User: This site on a YdhG-like domain-containing protein mixes tyrosines and a methionine with histidines and lysines, across strands and loops. How does a nanobody cover the greasy parts while satisfying the polar ones?

The target: MTVVDDYISEFPEQTQSIMQQMRTIIHQEAPGVKEKISYGMPTFFTNGNLVHFAGYKKHIGFYPAPSAISQFEDQLKEYKYAKGSVQFPLNQPIPYDLIRKMVQFRVKESDL

The starting nanobody: EVQLVESGGGLVQAGGSLRLSCVASGIILDEDLNAWYRQPPGNERDWVATILFDDTDEADSVKGRFTVSRDNAKNTLYLQMNSLEPEDTATYYCWDAMHEIWGQGTLVTVSS

Here is the predicted structure of the unmutated complex.
Amino acid sequence: MTVVDDYISEFPEQTQSIMQQMRTIIHQEAPGVKEKISYGMPTFFTNGNLVHFAGYKKHIGFYPAPSAISQFEDQLKEYKYAKGSVQFPLNQPIPYDLIRKMVQFRVKESDL
Amino acid sequence: EVQLVESGGGLVQAGGSLRLSCVASGIILDEDLNAWYRQPPGNERDWVATILFDDTDEADSVKGRFTVSRDNAKNTLYLQMNSLEPEDTATYYCWDAMHEIWGQGTLVTVSS
């Protein structure tokens, strides 16, 4: 059982399922990526940090770095987002295809 | 130049309260991801609290006693620490995820 498993286990079942699917997408798009906990949240890294996500009571936070936010800004307009992060409400469908595209972008940018 | 400067640490009796501040210069904290960590004497740096927009999370050991907040107008991250215990003795650091920088730390000593 990993530290990311321990983190996810603390959440309601629906949130756990969402986080496990995001985790699967990240591993699919970044073969060989490693996991740790940074800033109190699951962190996916190679030589440097690639992406993070976190669970909250009403949202999932996703931190794909400023370059990914900037690159996909047109598709993020319906969400709350900042320079390096975006928030996905749990009471709406999670945009897994968009998350995958942002991870793909970060992988390509990081020369993985 | 980019800096995070913590302040507000000091000596306090068990059961007391402190409010730590972390002022950012050369960057804008905005609504993005920030965190507090602490390093007890002779130990590793431990996560304390995270804030993203209006979502916060705190480590189990401080939940209910510590509150993280941010004032974007003052470009300042706060940590309100209540019901302090000797185990809270540590150097407290703020962290900005977007720029991947730490502050220099502020020492909190809780006497029994």
């Amino acid at each position: 059982m990993t530290v990311v498993d321990d983190y996810i286990s603390e959440f309601p079942e629906q949130t756990q399922s969402i986080m496990q699917q995001m985790r699967t997408i990240i591993h699919q798009e970044a073969p060989g990526v490693k996991e740790k906990i940074s800033y109190g949240m699951p962190t996916f890294f190679t030589n440097g940090n690639l992406v993070h996500f976190a669970g909250y009571k009403k949202h999932i936070g996703f931190y794909p770095a400023p370059s990914a936010i900037s690159q996909f800004e047109d598709q993020l307009k319906e969400y709350k987002y900042a320079k390096g992060s975006v928030q996905f409400p749990l009471n709406q469908p999670i945009p897994y295809d968009l998350i995958r595209k942002m991870v793909q972008f970060r992988v390509k940018e990081s020369d993985l | 130049e980019v800096q995070l400067v913590e302040s507000g640490g000091g000596l306090v009796q068990a059961g007391g309260s402190l409010r730590l501040s972390c002022v950012a210069s050369g960057i804008i904290l905005d609504e993005d991801l920030n965190a507090w960590y602490r390093q007890p004497p002779g130990n590793e740096r431990d996560w304390v609290a995270t804030i993203l927009f209006d979502d916060t999370d705190e480590a189990d050991s401080v939940k209910g006693r510590f509150t993280v907040s941010r004032d974007n107008a003052k470009n300042t991250l706060y940590l309100q620490m209540n019901s302090l215990e000797p185990e809270d003795t540590a150097t407290y650091y703020c962290w900005d995820a977007m720029h991947e920088i730490w502050g220099q730390g502020t020492l909190v000593t809780v006497s029994s």

Advisor: That depends on which side chain faces which patch. Every structure and binding outcome here is computed, not measured. Numbering runs sequentially along each chain, without an antibody scheme. Substitutions are always in the binder, and each variant is compared with the reference, the best design so far.

User: Does Leu33Trp give better affinity than the reference has?

Advisor: No, predicted affinity is poorer. Leu33 in CDR1 rests against target Met41 and Tyr63. With tryptophan, no reliable binding pose emerges, perhaps because the indole is too bulky.

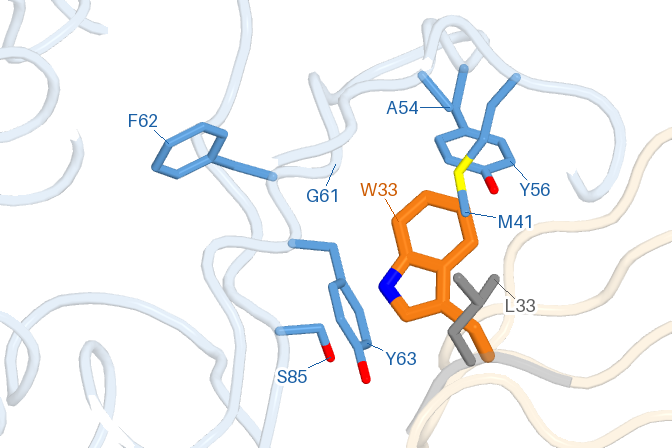
Leu33Trp near target Met41 and Tyr63, with the old side chain gray, the new one orange and target residues blue. In every panel, a dashed line is a polar contact in that particular model; some don't hold up in repeat predictions, and the text doesn't count them.

User: Predict the outcome of Leu33Val on complex formation.

Advisor: It is predicted to be disfavoured, and the pose is again uncertain. Valine may be too short to reach target Met41 and Tyr63, suggesting that shape matters here as well as hydrophobicity.

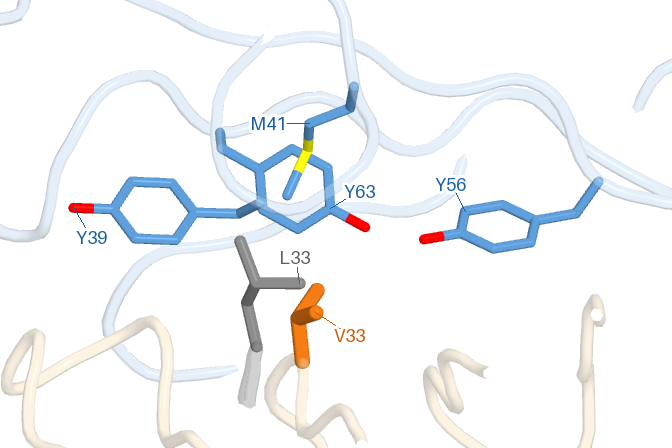
Leu33Val near target Tyr39, Met41 and Tyr63.

User: Is Leu52Pro enhancing, neutral or detrimental?

Advisor: Detrimental, by prediction. Leu52 in CDR2 lies against target Tyr63, whereas the proline variant has no dependable placement. Proline shortens the side chain and constrains the backbone, and either could hurt.

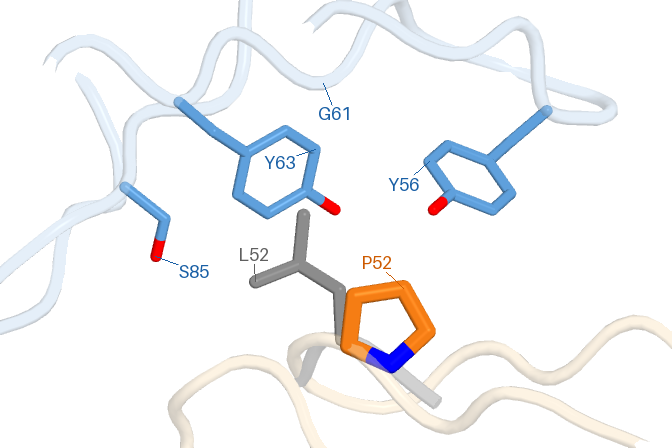
Leu52Pro near target Gly61 and Tyr63.

User: Tell me what Phe53Gly does to affinity.

Advisor: It lowers predicted affinity. Phe53 in CDR2 covers target Lys80, Tyr81, Ala82 and Gln87. Glycine leaves the pose unresolved, plausibly because nothing in this design makes up for the lost ring.

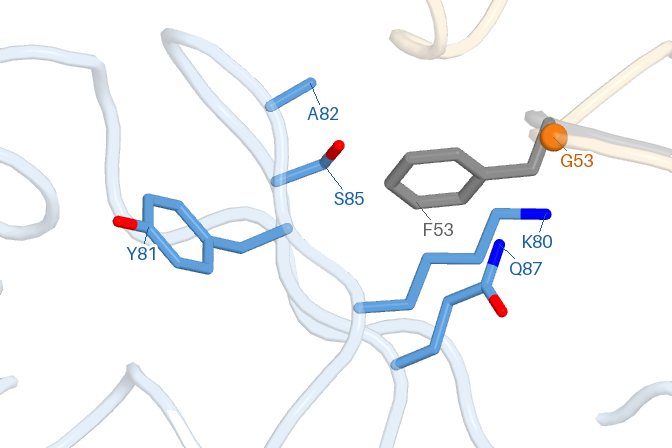
Phe53Gly near target Lys80, Tyr81, Ala82 and Gln87.

User: Will the target be bound less tightly after Asp55Tyr?

Advisor: Yes, less tightly, as modelled. Asp55 in CDR2 hydrogen-bonds to target His59 and Gln87 while touching Tyr56. The variant cannot be placed confidently; a large phenol probably cannot reproduce the compact carboxylate's bonding.

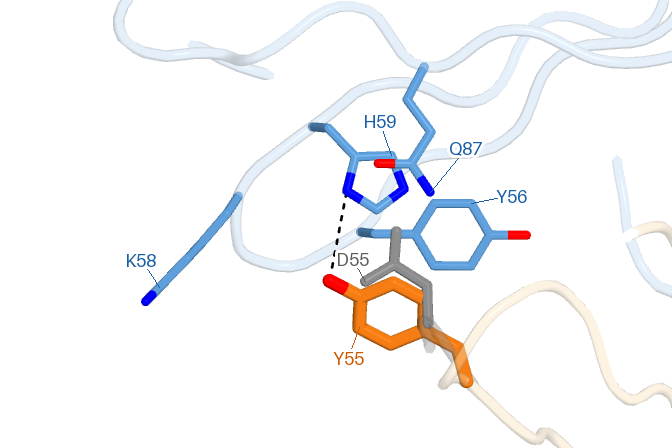
Asp55Tyr near target Tyr56, His59 and Gln87.

User: Should Thr50Ile bind worse than the reference?

Advisor: Yes, it is expected to bind worse. Thr50 in CDR2 hydrogen-bonds to the backbone of target Tyr39. Isoleucine keeps the branching but lacks the hydroxyl, which may be why no convincing pose forms.

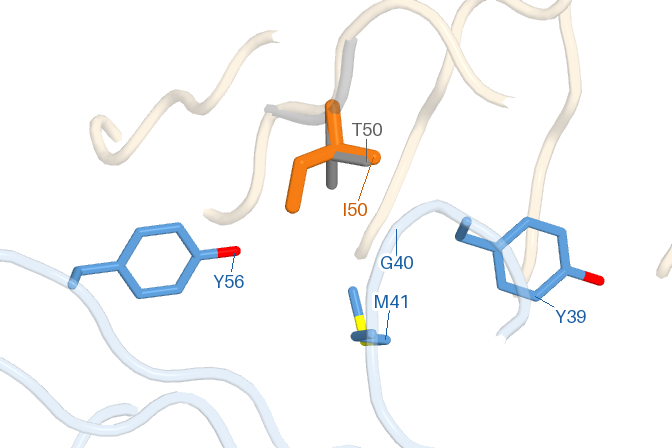
Thr50Ile, laid onto the earlier design's pose, near target Tyr39 and Gly40.

User: Does Leu52Gln improve affinity?

Advisor: No, computed affinity is poorer, and the binder's placement is unclear. A polar amide is presumably a poor replacement for leucine against the ring of target Tyr63.

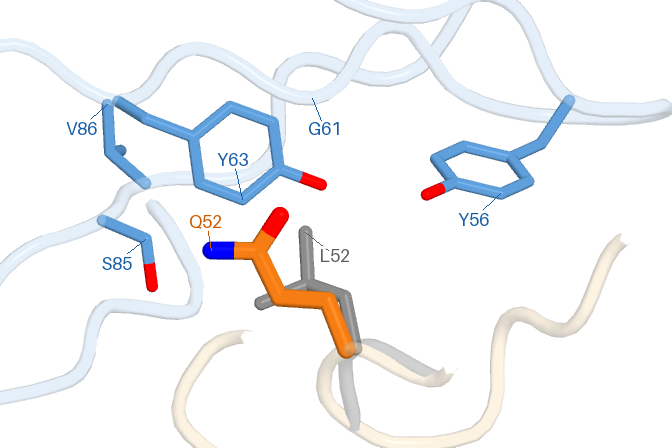
Leu52Gln, laid onto the earlier design's pose, near target Tyr63 and Ser85.

User: How does Asp55Ile affect complex formation?

Advisor: It is predicted to be disfavoured, with no trustworthy pose. Isoleucine's side chain cannot hydrogen-bond to target His59 or Gln87. Together with the tyrosine result, this points to a need for a small polar acceptor.

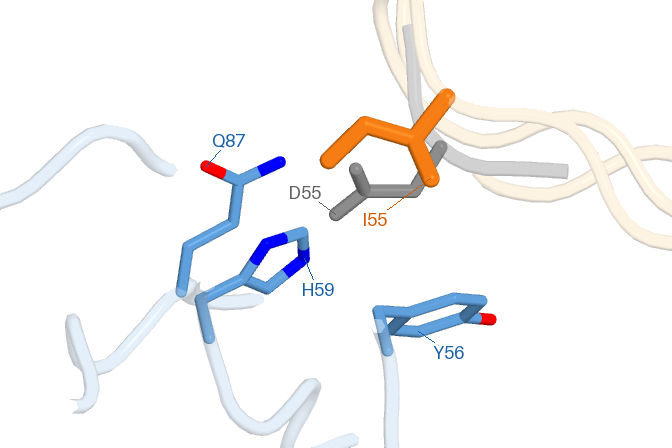
Asp55Ile near target Tyr56, His59 and Gln87.

User: Classify Asp57Leu: enhancing, neutral or detrimental?

Advisor: Strongly enhancing in the prediction. Asp57 in CDR2 only grazes target Tyr56, while leucine settles against both Tyr56 and Met41. The gain likely comes from covering a hydrophobic patch that a charge suits poorly. Elsewhere, binder Leu33 and Thr50 gain packing against target Tyr39, and CDR1 shifts, with Glu31 meeting target Ala82 as Asp32 leaves Ala82 and Gly84. This variant becomes the reference.

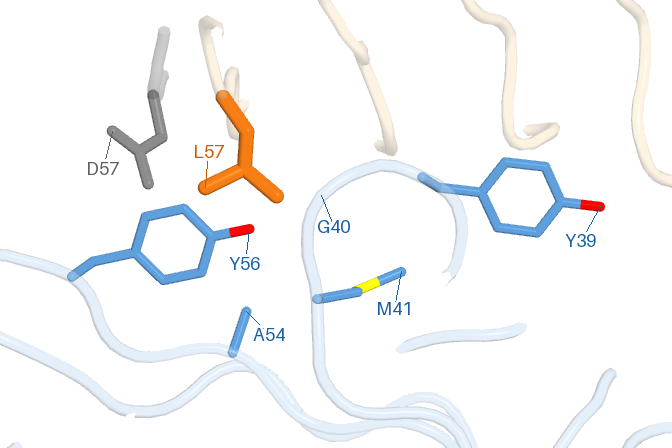
Asp57Leu near target Met41 and Tyr56.

User: What does Thr50Ser/Leu57Pro do to affinity?

Advisor: It lowers predicted affinity sharply, and no reliable pose remains. Serine drops a methyl beside target Tyr39, while proline removes leucine's reach toward target Met41 and Tyr56 and may distort the backbone. Their effects cannot be separated.

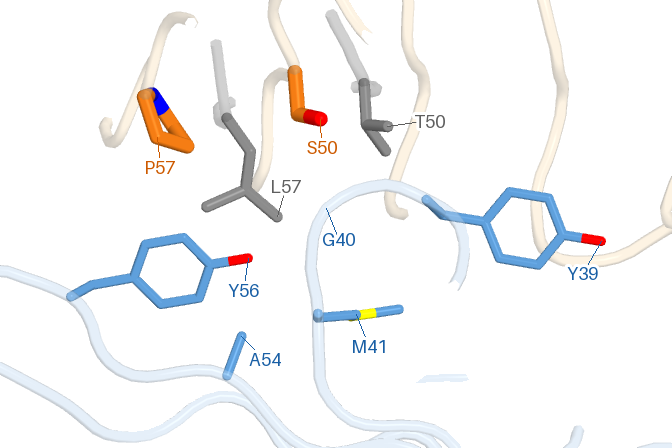
Thr50Ser/Leu57Pro near target Tyr39, Met41 and Tyr56.

User: Will binding be less tight after Met98Asp?

Advisor: No, it is predicted to be much tighter. Met98 in CDR3 leans on target Pro66; aspartate instead forms a salt bridge with target Lys83. Binder Asp55 also gains a hydrogen bond to target Tyr63. Complementing the lysine's charge seems worth more than the lost packing. The new reference carries Asp57Leu/Met98Asp.

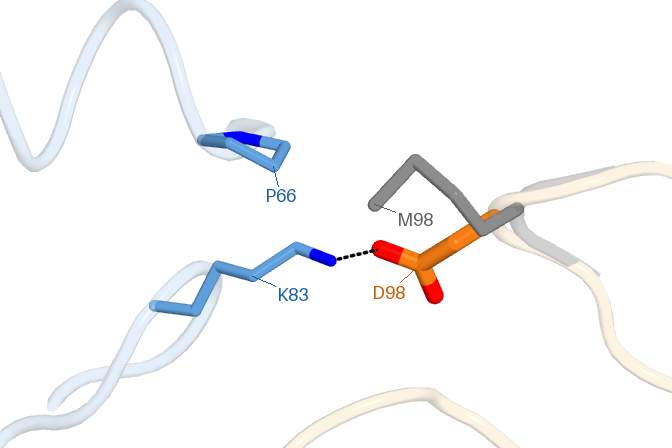
Met98Asp near target Pro66 and Lys83.

User: Should Leu33Ile/Leu52Phe bind worse than that reference?

Advisor: Yes, far worse, by prediction. Position 33 moves from target Tyr39 to Met41 and Tyr63, and position 52 from target Tyr63 to Tyr56, Gly61 and Ser85. Binder Glu31 and Asp32 lose their hydrogen bond and salt bridge to target Lys83. The new shapes may dislodge CDR1, though neither substitution can be blamed alone.

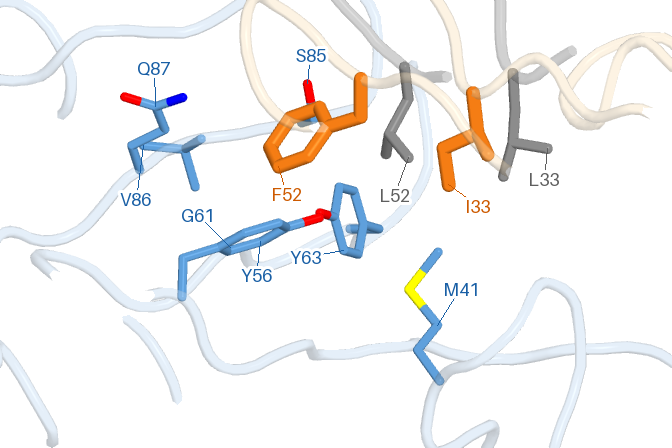
Leu33Ile/Leu52Phe near target Met41, Tyr56, Gly61 and Tyr63.

User: Does Asp32Gln give better affinity?

Advisor: No, modelled affinity is much poorer. In the reference, Asp32 forms a salt bridge with target Lys83. Neutral glutamine makes no lasting contact, so it apparently gives up that interaction and supplies nothing in return.

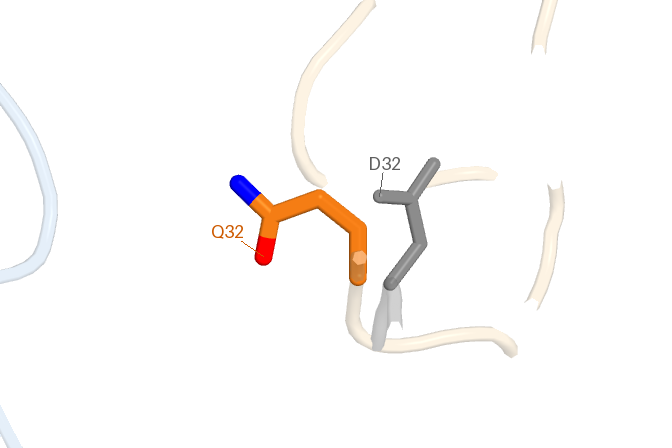
Asp32Gln, with the old binder laid onto the new pose and no target residue close enough to draw.

User: Predict the effect of Glu31Asp/Asp54Gly on complex formation.

Advisor: It is predicted to be strongly disfavoured. Asp31 keeps glutamate's contacts with target Ala82 and Lys83, but Gly54 loses CDR2's salt bridge to target Lys80 and a hydrogen bond to Gln87. Binder Asp98 also leaves target Lys83 and bonds to Tyr63 in place of Asp55. The contacts cast suspicion on the glycine, without isolating it.

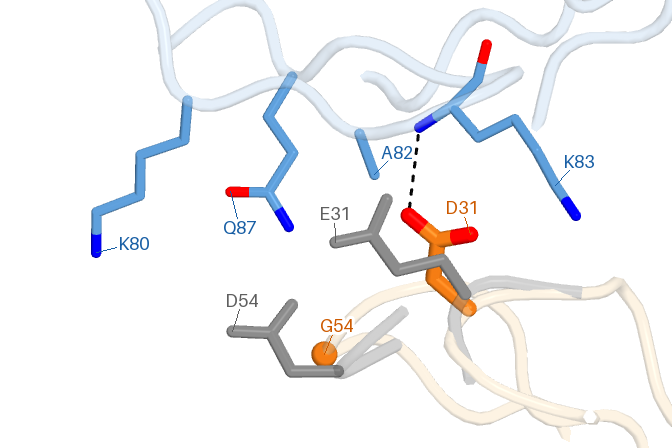
Glu31Asp/Asp54Gly near target Lys80, Ala82, Lys83 and Gln87.

User: How would you classify Leu52Met?

Advisor: As detrimental to predicted affinity. Methionine keeps leucine's contact with target Tyr63 and adds Gly61 and Ser85, but binder Glu31 and Asp32 lose their bonds to target Lys83, and Asp54 its bridge to Lys80. The longer chain may shift the binder, costing more than the extra packing earns.

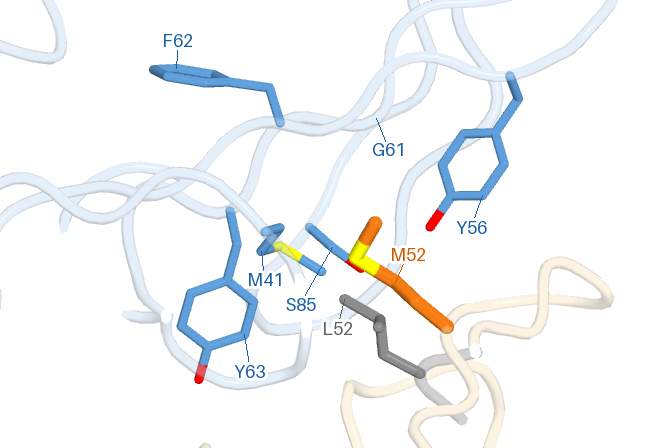
Leu52Met near target Gly61, Tyr63 and Ser85.

User: Tell me what Asp32Tyr/Phe53Gly does to affinity.

Advisor: It raises predicted affinity. Tyr32 exchanges the salt bridge to target Lys83 for packing against Ala65, Pro66 and Gly84. Gly53 gives up phenylalanine's hold on target Lys80 and Ala82, only brushing Ala82 and Ser85. Binder Asp55 gains packing with target Tyr63, and Leu57 with Ala54, while Glu31 and Asp54 lose hydrogen bonds.

Phe53Gly alone is unfavourable in the starting design, so context appears to matter. Tyrosine may compensate, or glycine may let the binder settle differently; neither is tested alone in this background. Both join the reference.

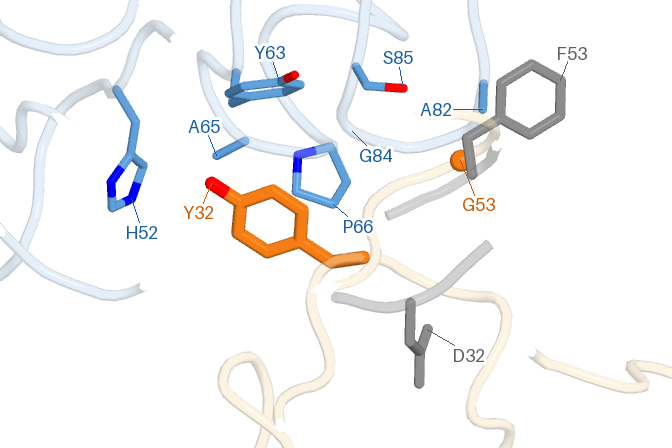
Asp32Tyr/Phe53Gly near target Ala65, Pro66, Ala82 and Gly84.

User: Is the target bound less tightly after Gly53Leu/Asp54Thr?

Advisor: Yes, less tightly, as computed. Leu53 reaches target Lys80, Tyr81 and Gln87, and Thr54 hydrogen-bonds to Gln87, which aspartate only skims. Binder Asp98 regains a bridge to target Lys83. However, binder Asp55 loses target Tyr63 and Leu57 loses Ala54, so gains at the edge may come at the centre's expense. Either substitution could be responsible.

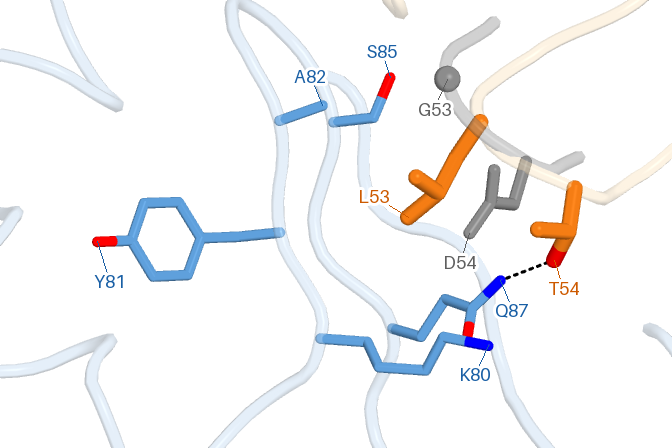
Gly53Leu/Asp54Thr near target Lys80, Tyr81 and Gln87.

User: Should Leu57Phe bind worse than the reference?

Advisor: Yes, it is expected to bind far worse. Phenylalanine keeps leucine's contacts with target Met41, Ala54 and Tyr56 and adds Tyr63. The contacts do not explain the drop, though the rigid ring may crowd the patch.

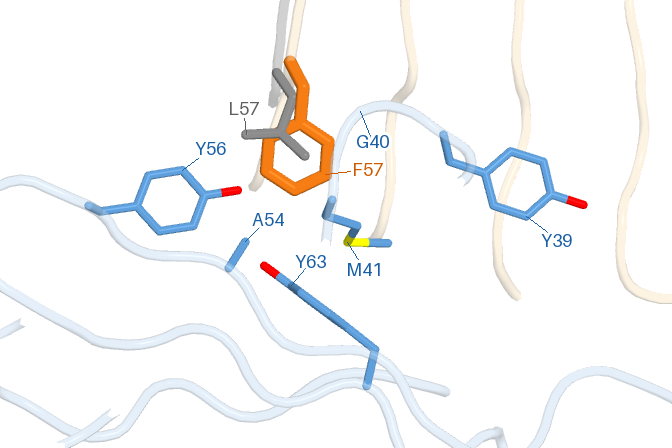
Leu57Phe near target Met41, Ala54, Tyr56 and Tyr63.

User: Which design is best overall?

Advisor: The one carrying Asp32Tyr/Phe53Gly/Asp57Leu/Met98Asp. It is predicted to bind far better than the start, with a confidently modelled interface.

Its sequence: EVQLVESGGGLVQAGGSLRLSCVASGIILDEYLNAWYRQPPGNERDWVATILGDDTLEADSVKGRFTVSRDNAKNTLYLQMNSLEPEDTATYYCWDADHEIWGQGTLVTVSS

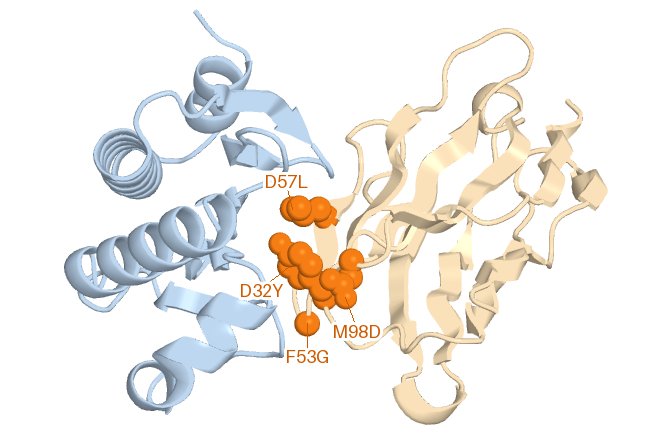
The final complex, with the target pale blue, the binder pale orange and side chains that differ from the start as orange spheres.

User: What does this target want from a binder?

Advisor: The predictions favour a closely fitted hydrophobic centre with well-placed polar groups. Leucines at binder positions 52 and 57 cover target Met41, Ala54, Tyr56 and Tyr63. Target Tyr39 is held by binder Leu33, Thr50, framework Trp47 and CDR3 Trp95, with Thr50 and Trp95 supplying hydrogen bonds. Position 55 favours aspartate, bonding to target His59, Tyr63 and Gln87.

At the edge, they favour Tyr32 against target Ala65, Pro66 and Gly84, in combination with Gly53. Aspartate is preferred to methionine at 98, near target Lys83, although that salt bridge is absent from the final model.

They argue against reshaping Leu33 or Leu52, a charge or a phenyl ring at 57, proline in CDR2, hydrophobic replacements for Thr50 or Asp55, and removing a salt bridge without compensation. Extra contacts are not enough when they disturb the fit of the rest.